# Nanobody substitutions against a Paenibacillus apiarius endonuclease domain

The target is a PD(D/E)XK endonuclease domain-containing protein from Paenibacillus apiarius.

Target sequence: MSLSQELQIGKAGEHLVCCDLITKGISAFLADQGLPYDVVIDDGVVGLKRVSVKTCTKKGSYGKAKEVYRFSLRSAKGACRAIRADSIDYVAFVFLDRRSVEYLPVSEITSPDGFLKQCIDFKSEGGTKYVIGKFSTI

Starting nanobody, numbered sequentially along its chain: EVQLVESGGGLVQAGGSLRLFCAASGFTSPIYVDAWLRQAPGKRREWVALIISSGSTYYADSVKDRFTISRDNAKNTVSLQMNSLKPEDTAIYFCARLGPRSPALWGQGTQVTVSS

Predicted structure:
């Protein structure tokens, strides 16, 4: 079932984020359904932080954007246009085919209107703002 | 305006018990994450216990089996039962609440001092 597959892929991403953070010495906990964030972490510096997890399974091409991992940040899981910049602290970008995660603070992915950007494209190498490997730590 | 107020701290002998309370006011969201954190002199603030809306609880290894976090939704309070207290539990204890649309909220803290 394709809906069930999408839910399981999202769960896989959330568990991979927890695994990645815990192995780096950062406490991480799954949050309840219905929140705009999926994981709560203790960053050891300021306190508890809210993390939204976005999972991409493979590269794709989208018009002029060739061979990118595209993440939609405003998809309607639990809210229309509703991931406001003030409801999360970080977005974790999961590259499931690579078993890797990149972390960006919400301030790096907010549009001038105060909402998260519509989408973010990552590449393996330079030529874009978002490059895999550059944001591997929180 | 939302406020968190901690209470129940004090001086206790090693091996004793205390119960901390966190009262939330002005808050109406039914979905949130509640936590207790502590900060000892000269140390970083560290999480101690966490309870999510589903009722699942998590504890730092240093307090597991000695501390219990619980929530009373009718009174809009979160509590921390601390048993078998040790001098290393001496700290200022803070409660925090993470809601769906607000940043983490912190109280002023309550001092717990455990004498040997």

Every structure and every effect on binding described here comes from computation, not experiment.

## Step 1: I52T, G99D and R101Y

The nanobody's Ile52, in CDR2, rests against target Asp32. In CDR3, Gly99 grazes target Tyr37 and Arg50, and Arg101 lies near the like-charged target Arg84. If I52T, G99D and R101Y were made, would binding suffer?

Prediction: Yes, binding would suffer. The variant has no dependable pose, so its contacts are unknown. Losing hydrophobic surface at 52 or glycine's flexibility at 99 could outweigh any relief of charge repulsion. The starting design remains the current lead.

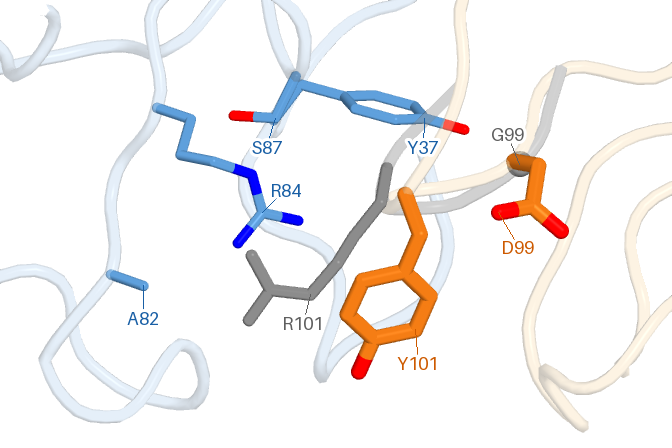
R101Y and G99D near target Tyr37, Arg84 and Ser87, with old side chains gray, new ones orange and target residues blue. Only one of the repeated predictions is pictured each time, with dashes for its possible hydrogen bonds; only those that persist from model to model count as bonds in the text.

## Step 2: S54D and S102D

The binder's Ser54, in CDR2, hydrogen-bonds to target Asp32 through its backbone and side chain. Ser102, in CDR3, makes a backbone hydrogen bond to target Arg50. Should I prioritize S54D with S102D when choosing which binders to make?

Prediction: No, deprioritize it; computed binding falls and the pose is uncertain. Asp54 would replace a hydrogen-bond donor with a negative charge beside target Asp32, a plausible cause, though the substitutions are not separated. Neither is kept.

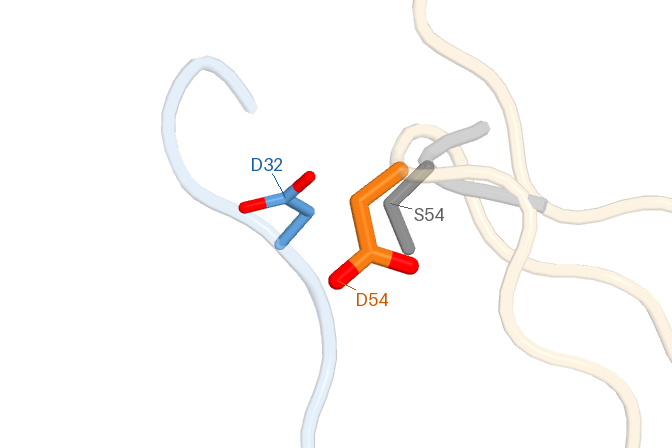
S54D beside target Asp32.

## Step 3: L98A

The binder's Leu98, in CDR3, leans on target Leu48 and makes a backbone hydrogen bond to target Tyr37. Classify the L98A variant as affinity-enhancing, affinity-reducing, or neutral.

Prediction: Strongly affinity-reducing, with no reliable pose. Alanine has the same backbone groups, so the loss probably comes from removing the large hydrophobic side chain that fills the space beside target Leu48. Leu98 stays.

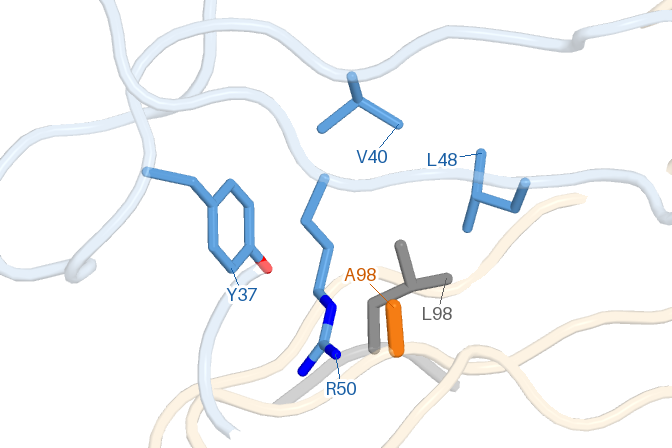
L98A among target Tyr37, Val40, Leu48 and Arg50.

## Step 4: S54Y and P103Y

The binder's Ser54 hydrogen-bonds to target Asp32, while Pro103, in CDR3, only brushes target Arg50 and Asp86. Would binding suffer with S54Y and P103Y?

Prediction: No, it would hold about steady. Tyr54 lies against Asp32 without the hydrogen bonds, Tyr103 remains peripheral, and the binder's Trp106 loses contact with target Gly47. New packing may roughly offset what is lost. The current lead is unchanged.

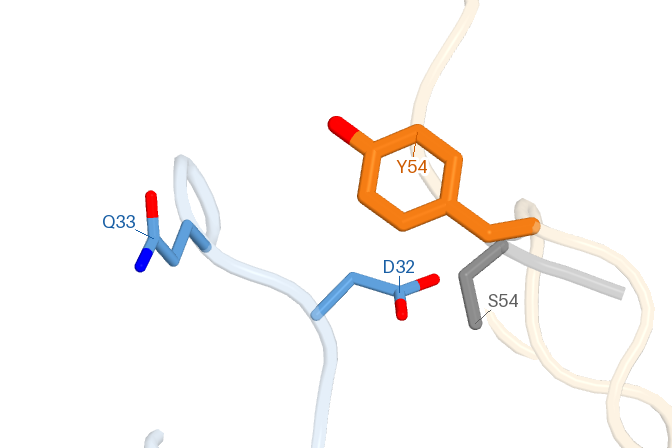
S54Y beside target Asp32 and Gln33.

## Step 5: V33I and S56R

The binder's Val33, in CDR1, just reaches target Leu35, Tyr37 and Val40. Ser56, in CDR2, has no consistent partner on the target. Should I prioritize V33I with S56R?

Prediction: Yes, prioritize it; modelled binding rises. Ile33 fits against target Ala31 and Leu35, while Arg56 finds no lasting contact. Elsewhere, the binder's Leu37 meets target Leu48, and Ser102 gains a backbone-to-backbone hydrogen bond with target Asp86. Isoleucine's extra carbon plausibly fills a hydrophobic gap, although Arg56 may contribute indirectly. This variant becomes the current lead.

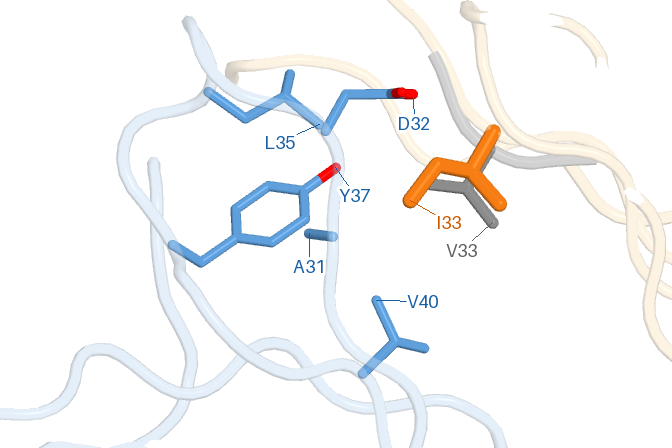
V33I among target Ala31, Asp32, Leu35, Tyr37 and Val40.

## Step 6: L50T and S102D

The binder's Leu50, in CDR2, sits against target Phe29. Ser102 makes backbone hydrogen bonds to target Arg50 and Asp86. Is the variant with L50T and S102D affinity-enhancing, affinity-reducing, or neutral?

Prediction: Affinity-enhancing. Thr50 keeps the Phe29 contact, and the binder's Ile33 now reaches that ring too. Asp102 only skims target Arg50 and Asp86, and the binder's Trp47, Ser53 and Pro100 lose contacts with target Ser27, Asp32 and Pro36, respectively. The smaller threonine may let Phe29 settle closer, but the contacts do not clearly explain the gain. Both substitutions join the current lead.

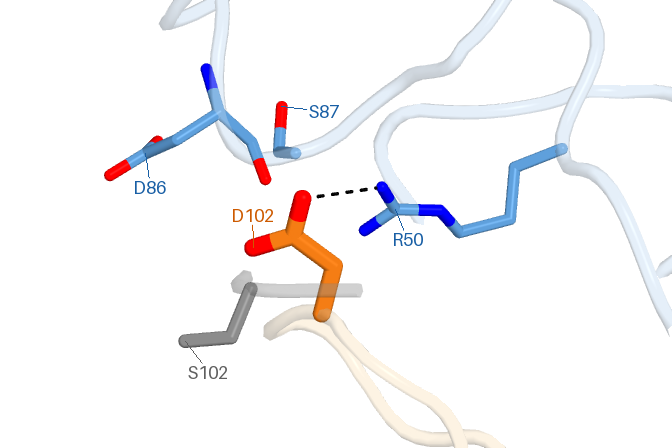
S102D near target Arg50, Asp86 and Ser87.

## Step 7: I31A and S54Y

The binder's Ile31, in CDR1, covers target Asp32, Gly34 and Leu35. In the current lead, Ser54 touches target Asp32 only lightly. If I31A and S54Y were made, would binding suffer?

Prediction: Yes, severely, and no trustworthy pose emerges. Since Tyr54 is tolerated in step 4, suspicion falls on Ala31, which is probably too short to cover this target loop. The backgrounds differ, however, so the test is not clean. Both are dropped.

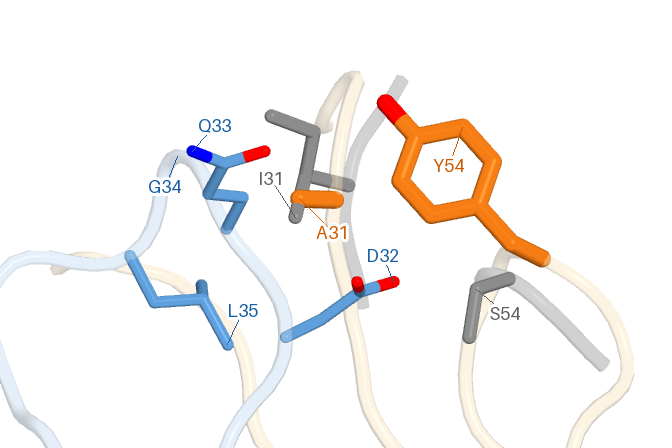
I31A and S54Y along target Asp32, Gln33, Gly34 and Leu35.

## Step 8: I52L, D102R and A104I

The binder's Ile52 contacts target Asp32, Asp102 sits loosely by target Arg50 and Asp86, and Ala104, in CDR3, makes no regular contact. Should I prioritize I52L, D102R and A104I together?

Prediction: Yes; binding is expected to rise. Leu52 stays against Asp32, Ile104 reaches target Leu48, and the binder's Pro100 regains target Pro36. Arg102 forms a salt bridge with target Asp89, hydrogen-bonds to the backbones of Ala85, Asp86 and Ile88, and rests on Asp86, but it also approaches the positive target Arg50. Added hydrophobic contact or the polar network could account for the gain. All three enter the current lead.

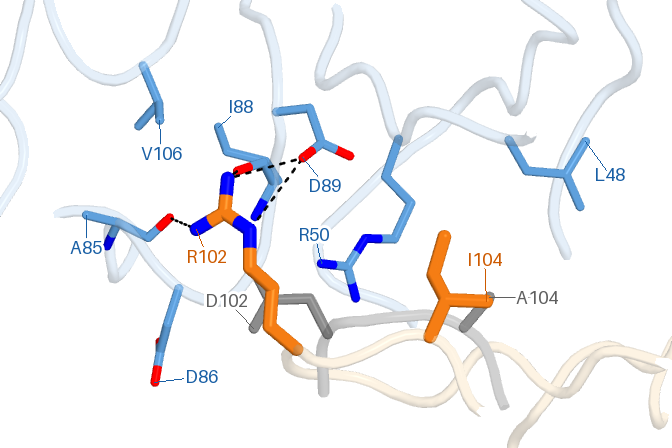
D102R and A104I near target Leu48, Arg50, Ala85, Asp86, Ile88 and Asp89.

## Step 9: S54V and P100T

The binder's Ser54 again hydrogen-bonds to target Asp32. Pro100, in CDR3, lies against target Leu35 and Pro36 and makes a backbone hydrogen bond to target Ser87. Classify the variant with S54V and P100T by its effect on affinity.

Prediction: Strongly affinity-reducing. Val54 touches Asp32 without hydrogen bonding, and Thr100 keeps only Pro36. The binder's Gly99 loses its hydrogen bond to target Tyr37, and Arg101 loses its salt bridge with target Asp86 while leaving Arg84. These neighboring losses suggest that proline holds CDR3 in shape, though Val54 may share the cost. Neither is kept.

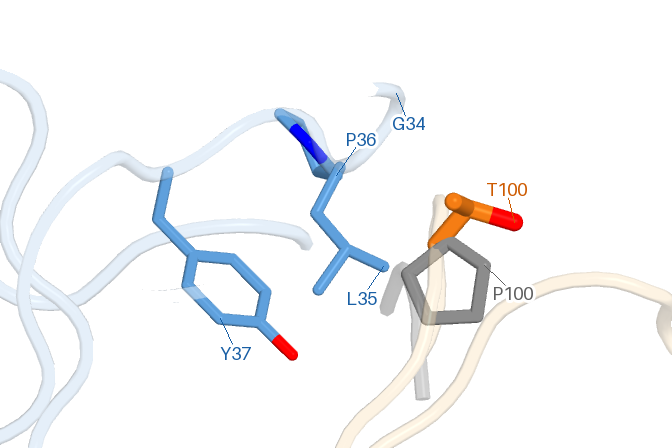
P100T beside target Gly34, Leu35, Pro36 and Tyr37.

## Step 10: R102D

The binder's Arg102 bonds with the target stretch from Ala85 to Asp89 and lies close to target Arg50. If R102D were made, would binding suffer?

Prediction: No, binding would actually improve. Asp102 forms a salt bridge with Arg50 and retains both the packing and the backbone hydrogen bond with Asp86. The binder's Pro100 loses target Pro36, and Arg101 loses a backbone hydrogen bond to Arg50.

Turning repulsion into attraction at Arg50 appears to be worth more than arginine's wider network. The result also suggests that the gain in step 8 comes from I52L, A104I or both. This variant becomes the current lead.

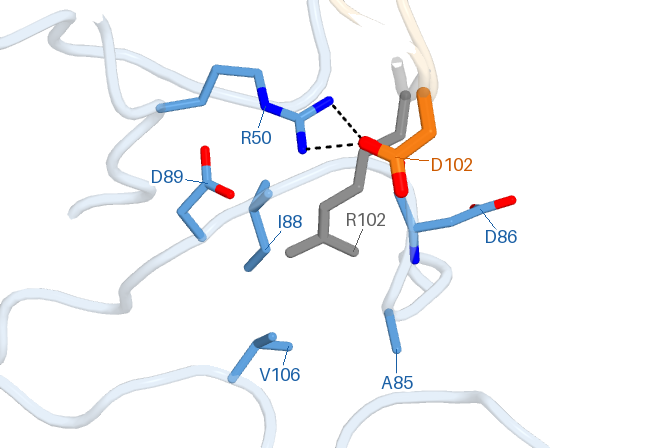
R102D among target Arg50, Ala85, Asp86, Ile88 and Asp89.

## Step 11: G99Y and D102P

The binder's Gly99 makes a backbone hydrogen bond to target Tyr37, and Asp102 engages target Arg50 and Asp86. Should I prioritize G99Y with D102P?

Prediction: No, deprioritize it; modelled binding falls. Tyr99 keeps the hydrogen bond, but Pro102 makes only a glancing contact with Arg50. The binder's Leu98 gains a hydrogen bond to Tyr37, while Pro100 regains target Pro36 and loses its bond to Ser87. Proline has neither a charge nor a backbone NH, which likely explains the lost bonds at 102. Tyr99's own effect is unresolved, and the current lead stands.

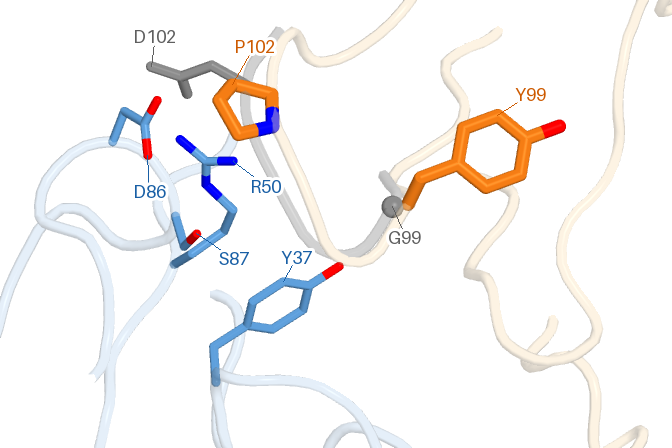
D102P and G99Y near target Tyr37, Arg50, Asp86 and Ser87.

## Step 12: T50E and L52I

The binder's Thr50 touches target Phe29, and Leu52 lies over target Ala31 and Asp32. Would you class the variant with T50E and L52I as affinity-enhancing, affinity-reducing, or neutral?

Prediction: Strongly affinity-reducing, with an unresolved pose. Earlier leads accommodate Ile52, so the likelier cause is Glu50, whose charge would be costly to bury against an aromatic ring. Neither substitution is carried forward.

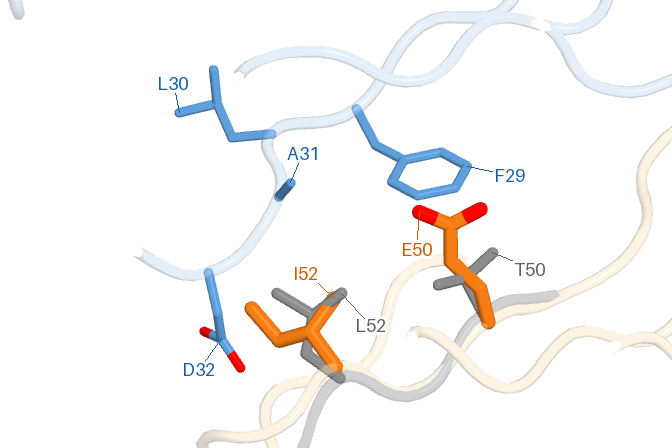
L52I and T50E near target Phe29, Leu30, Ala31 and Asp32, with the variant laid onto the earlier design's pose.

## Step 13: I104V

In the current lead, the binder's Ile104 has only marginal contact with target Leu48 and Arg50. If I104V were made, would binding suffer?

Prediction: Yes, greatly. Val104 still brushes Leu48, but the pose shifts. The binder's Trp47 loses target Leu48, Pro100 loses its hydrogen bond to target Ser87, and Asp102 loses its salt bridge with target Arg50. The light direct contacts do not explain so large an effect; isoleucine may brace CDR3 in its binding shape. Ile104 stays.

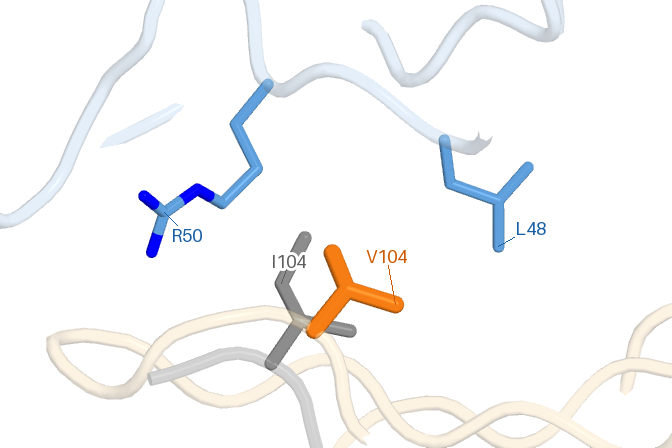
I104V beside target Leu48 and Arg50.

## Step 14: I33N, T50N and G99K

The binder's Ile33 nestles among target Phe29, Ala31 and Leu35. Thr50 also meets Phe29, and Gly99 hydrogen-bonds through its backbone to target Tyr37. Should I prioritize I33N, T50N and G99K together?

Prediction: No; computed binding falls sharply, and the binder cannot be placed with confidence. Two polar amides would face a hydrophobic patch, and lysine may crowd the CDR3 loop, but their shares cannot be separated. The current lead is retained.

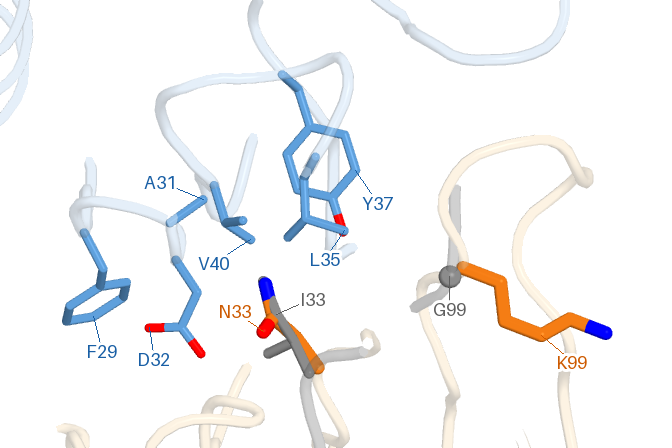
I33N and G99K near target Phe29, Ala31, Asp32, Leu35, Tyr37 and Val40.

## Step 15: L52N, S53H and Y58W

In the binder's CDR2, Leu52 covers target Ala31 and Asp32, and Ser53 makes a backbone hydrogen bond to Asp32. Tyr58 rests on target Phe29 and hydrogen-bonds to the backbone of target Leu30. Classify the variant with L52N, S53H and Y58W by its effect on affinity.

Prediction: Strongly affinity-reducing, without a credible pose. Asparagine gives up hydrophobic surface, histidine adds bulk, and tryptophan lacks tyrosine's hydroxyl. Any of these could disturb the fit, and none is kept.

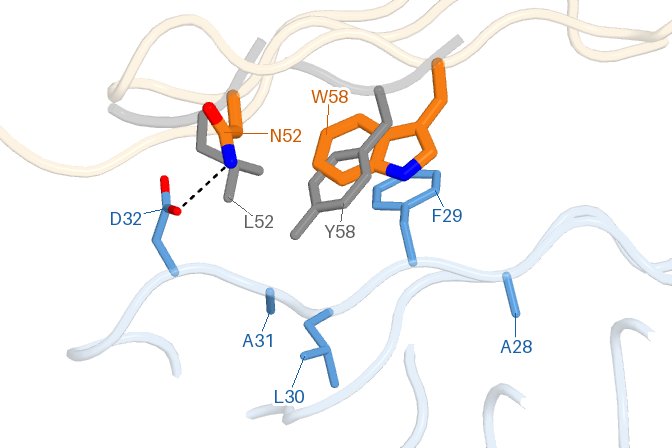
L52N and Y58W along target Ala28, Phe29, Leu30, Ala31 and Asp32.

## The final design

The best design is the lead from step 10, carrying V33I, L50T, I52L, S56R, S102D and A104I. It has a confidently modelled interface and is predicted to bind far better than the start.

Final sequence: EVQLVESGGGLVQAGGSLRLFCAASGFTSPIYIDAWLRQAPGKRREWVATILSSGRTYYADSVKDRFTISRDNAKNTVSLQMNSLKPEDTAIYFCARLGPRDPILWGQGTQVTVSS

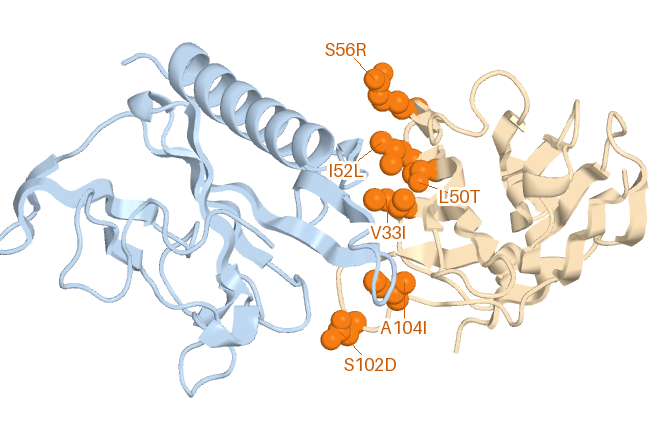
The final complex, with the target pale blue, the binder pale orange and side chains that differ from the start as orange spheres.

## What this target wants from a binder

The predictions favor close, uncharged packing over target Phe29, Ala31 and Leu35, supplied by the binder's Ile31, Ile33, Thr50, Leu52 and Tyr58. Binder Ser53 and Ser54 offer hydrogen bonds to target Asp32, although tyrosine is tolerated at 54 in one pairing. In the framework, Leu37 and Trp47 meet target Leu48, Trp47 also reaches Phe29 and Asp42, and Arg44 bonds to target Gly44.

The clearest evidence comes from single substitutions in the binder's CDR3. The predictions favor leucine over alanine at 98, against target Val40, Leu48 and Arg50, and isoleucine over valine at 104. At 102 they favor aspartate over arginine, pairing with target Arg50. Between these positions, Gly99, Pro100 and Arg101 bond to target Tyr37, Ser87 and Asp86, respectively.

Above all, the predictions argue against shortening binder residues 98 and 104. Less certainly, because these substitutions come in groups, they disfavor alanine at 31, polar residues at 33 or 52, glutamate or asparagine at 50, aspartate at 54, proline at 102, and replacing Gly99 or Pro100.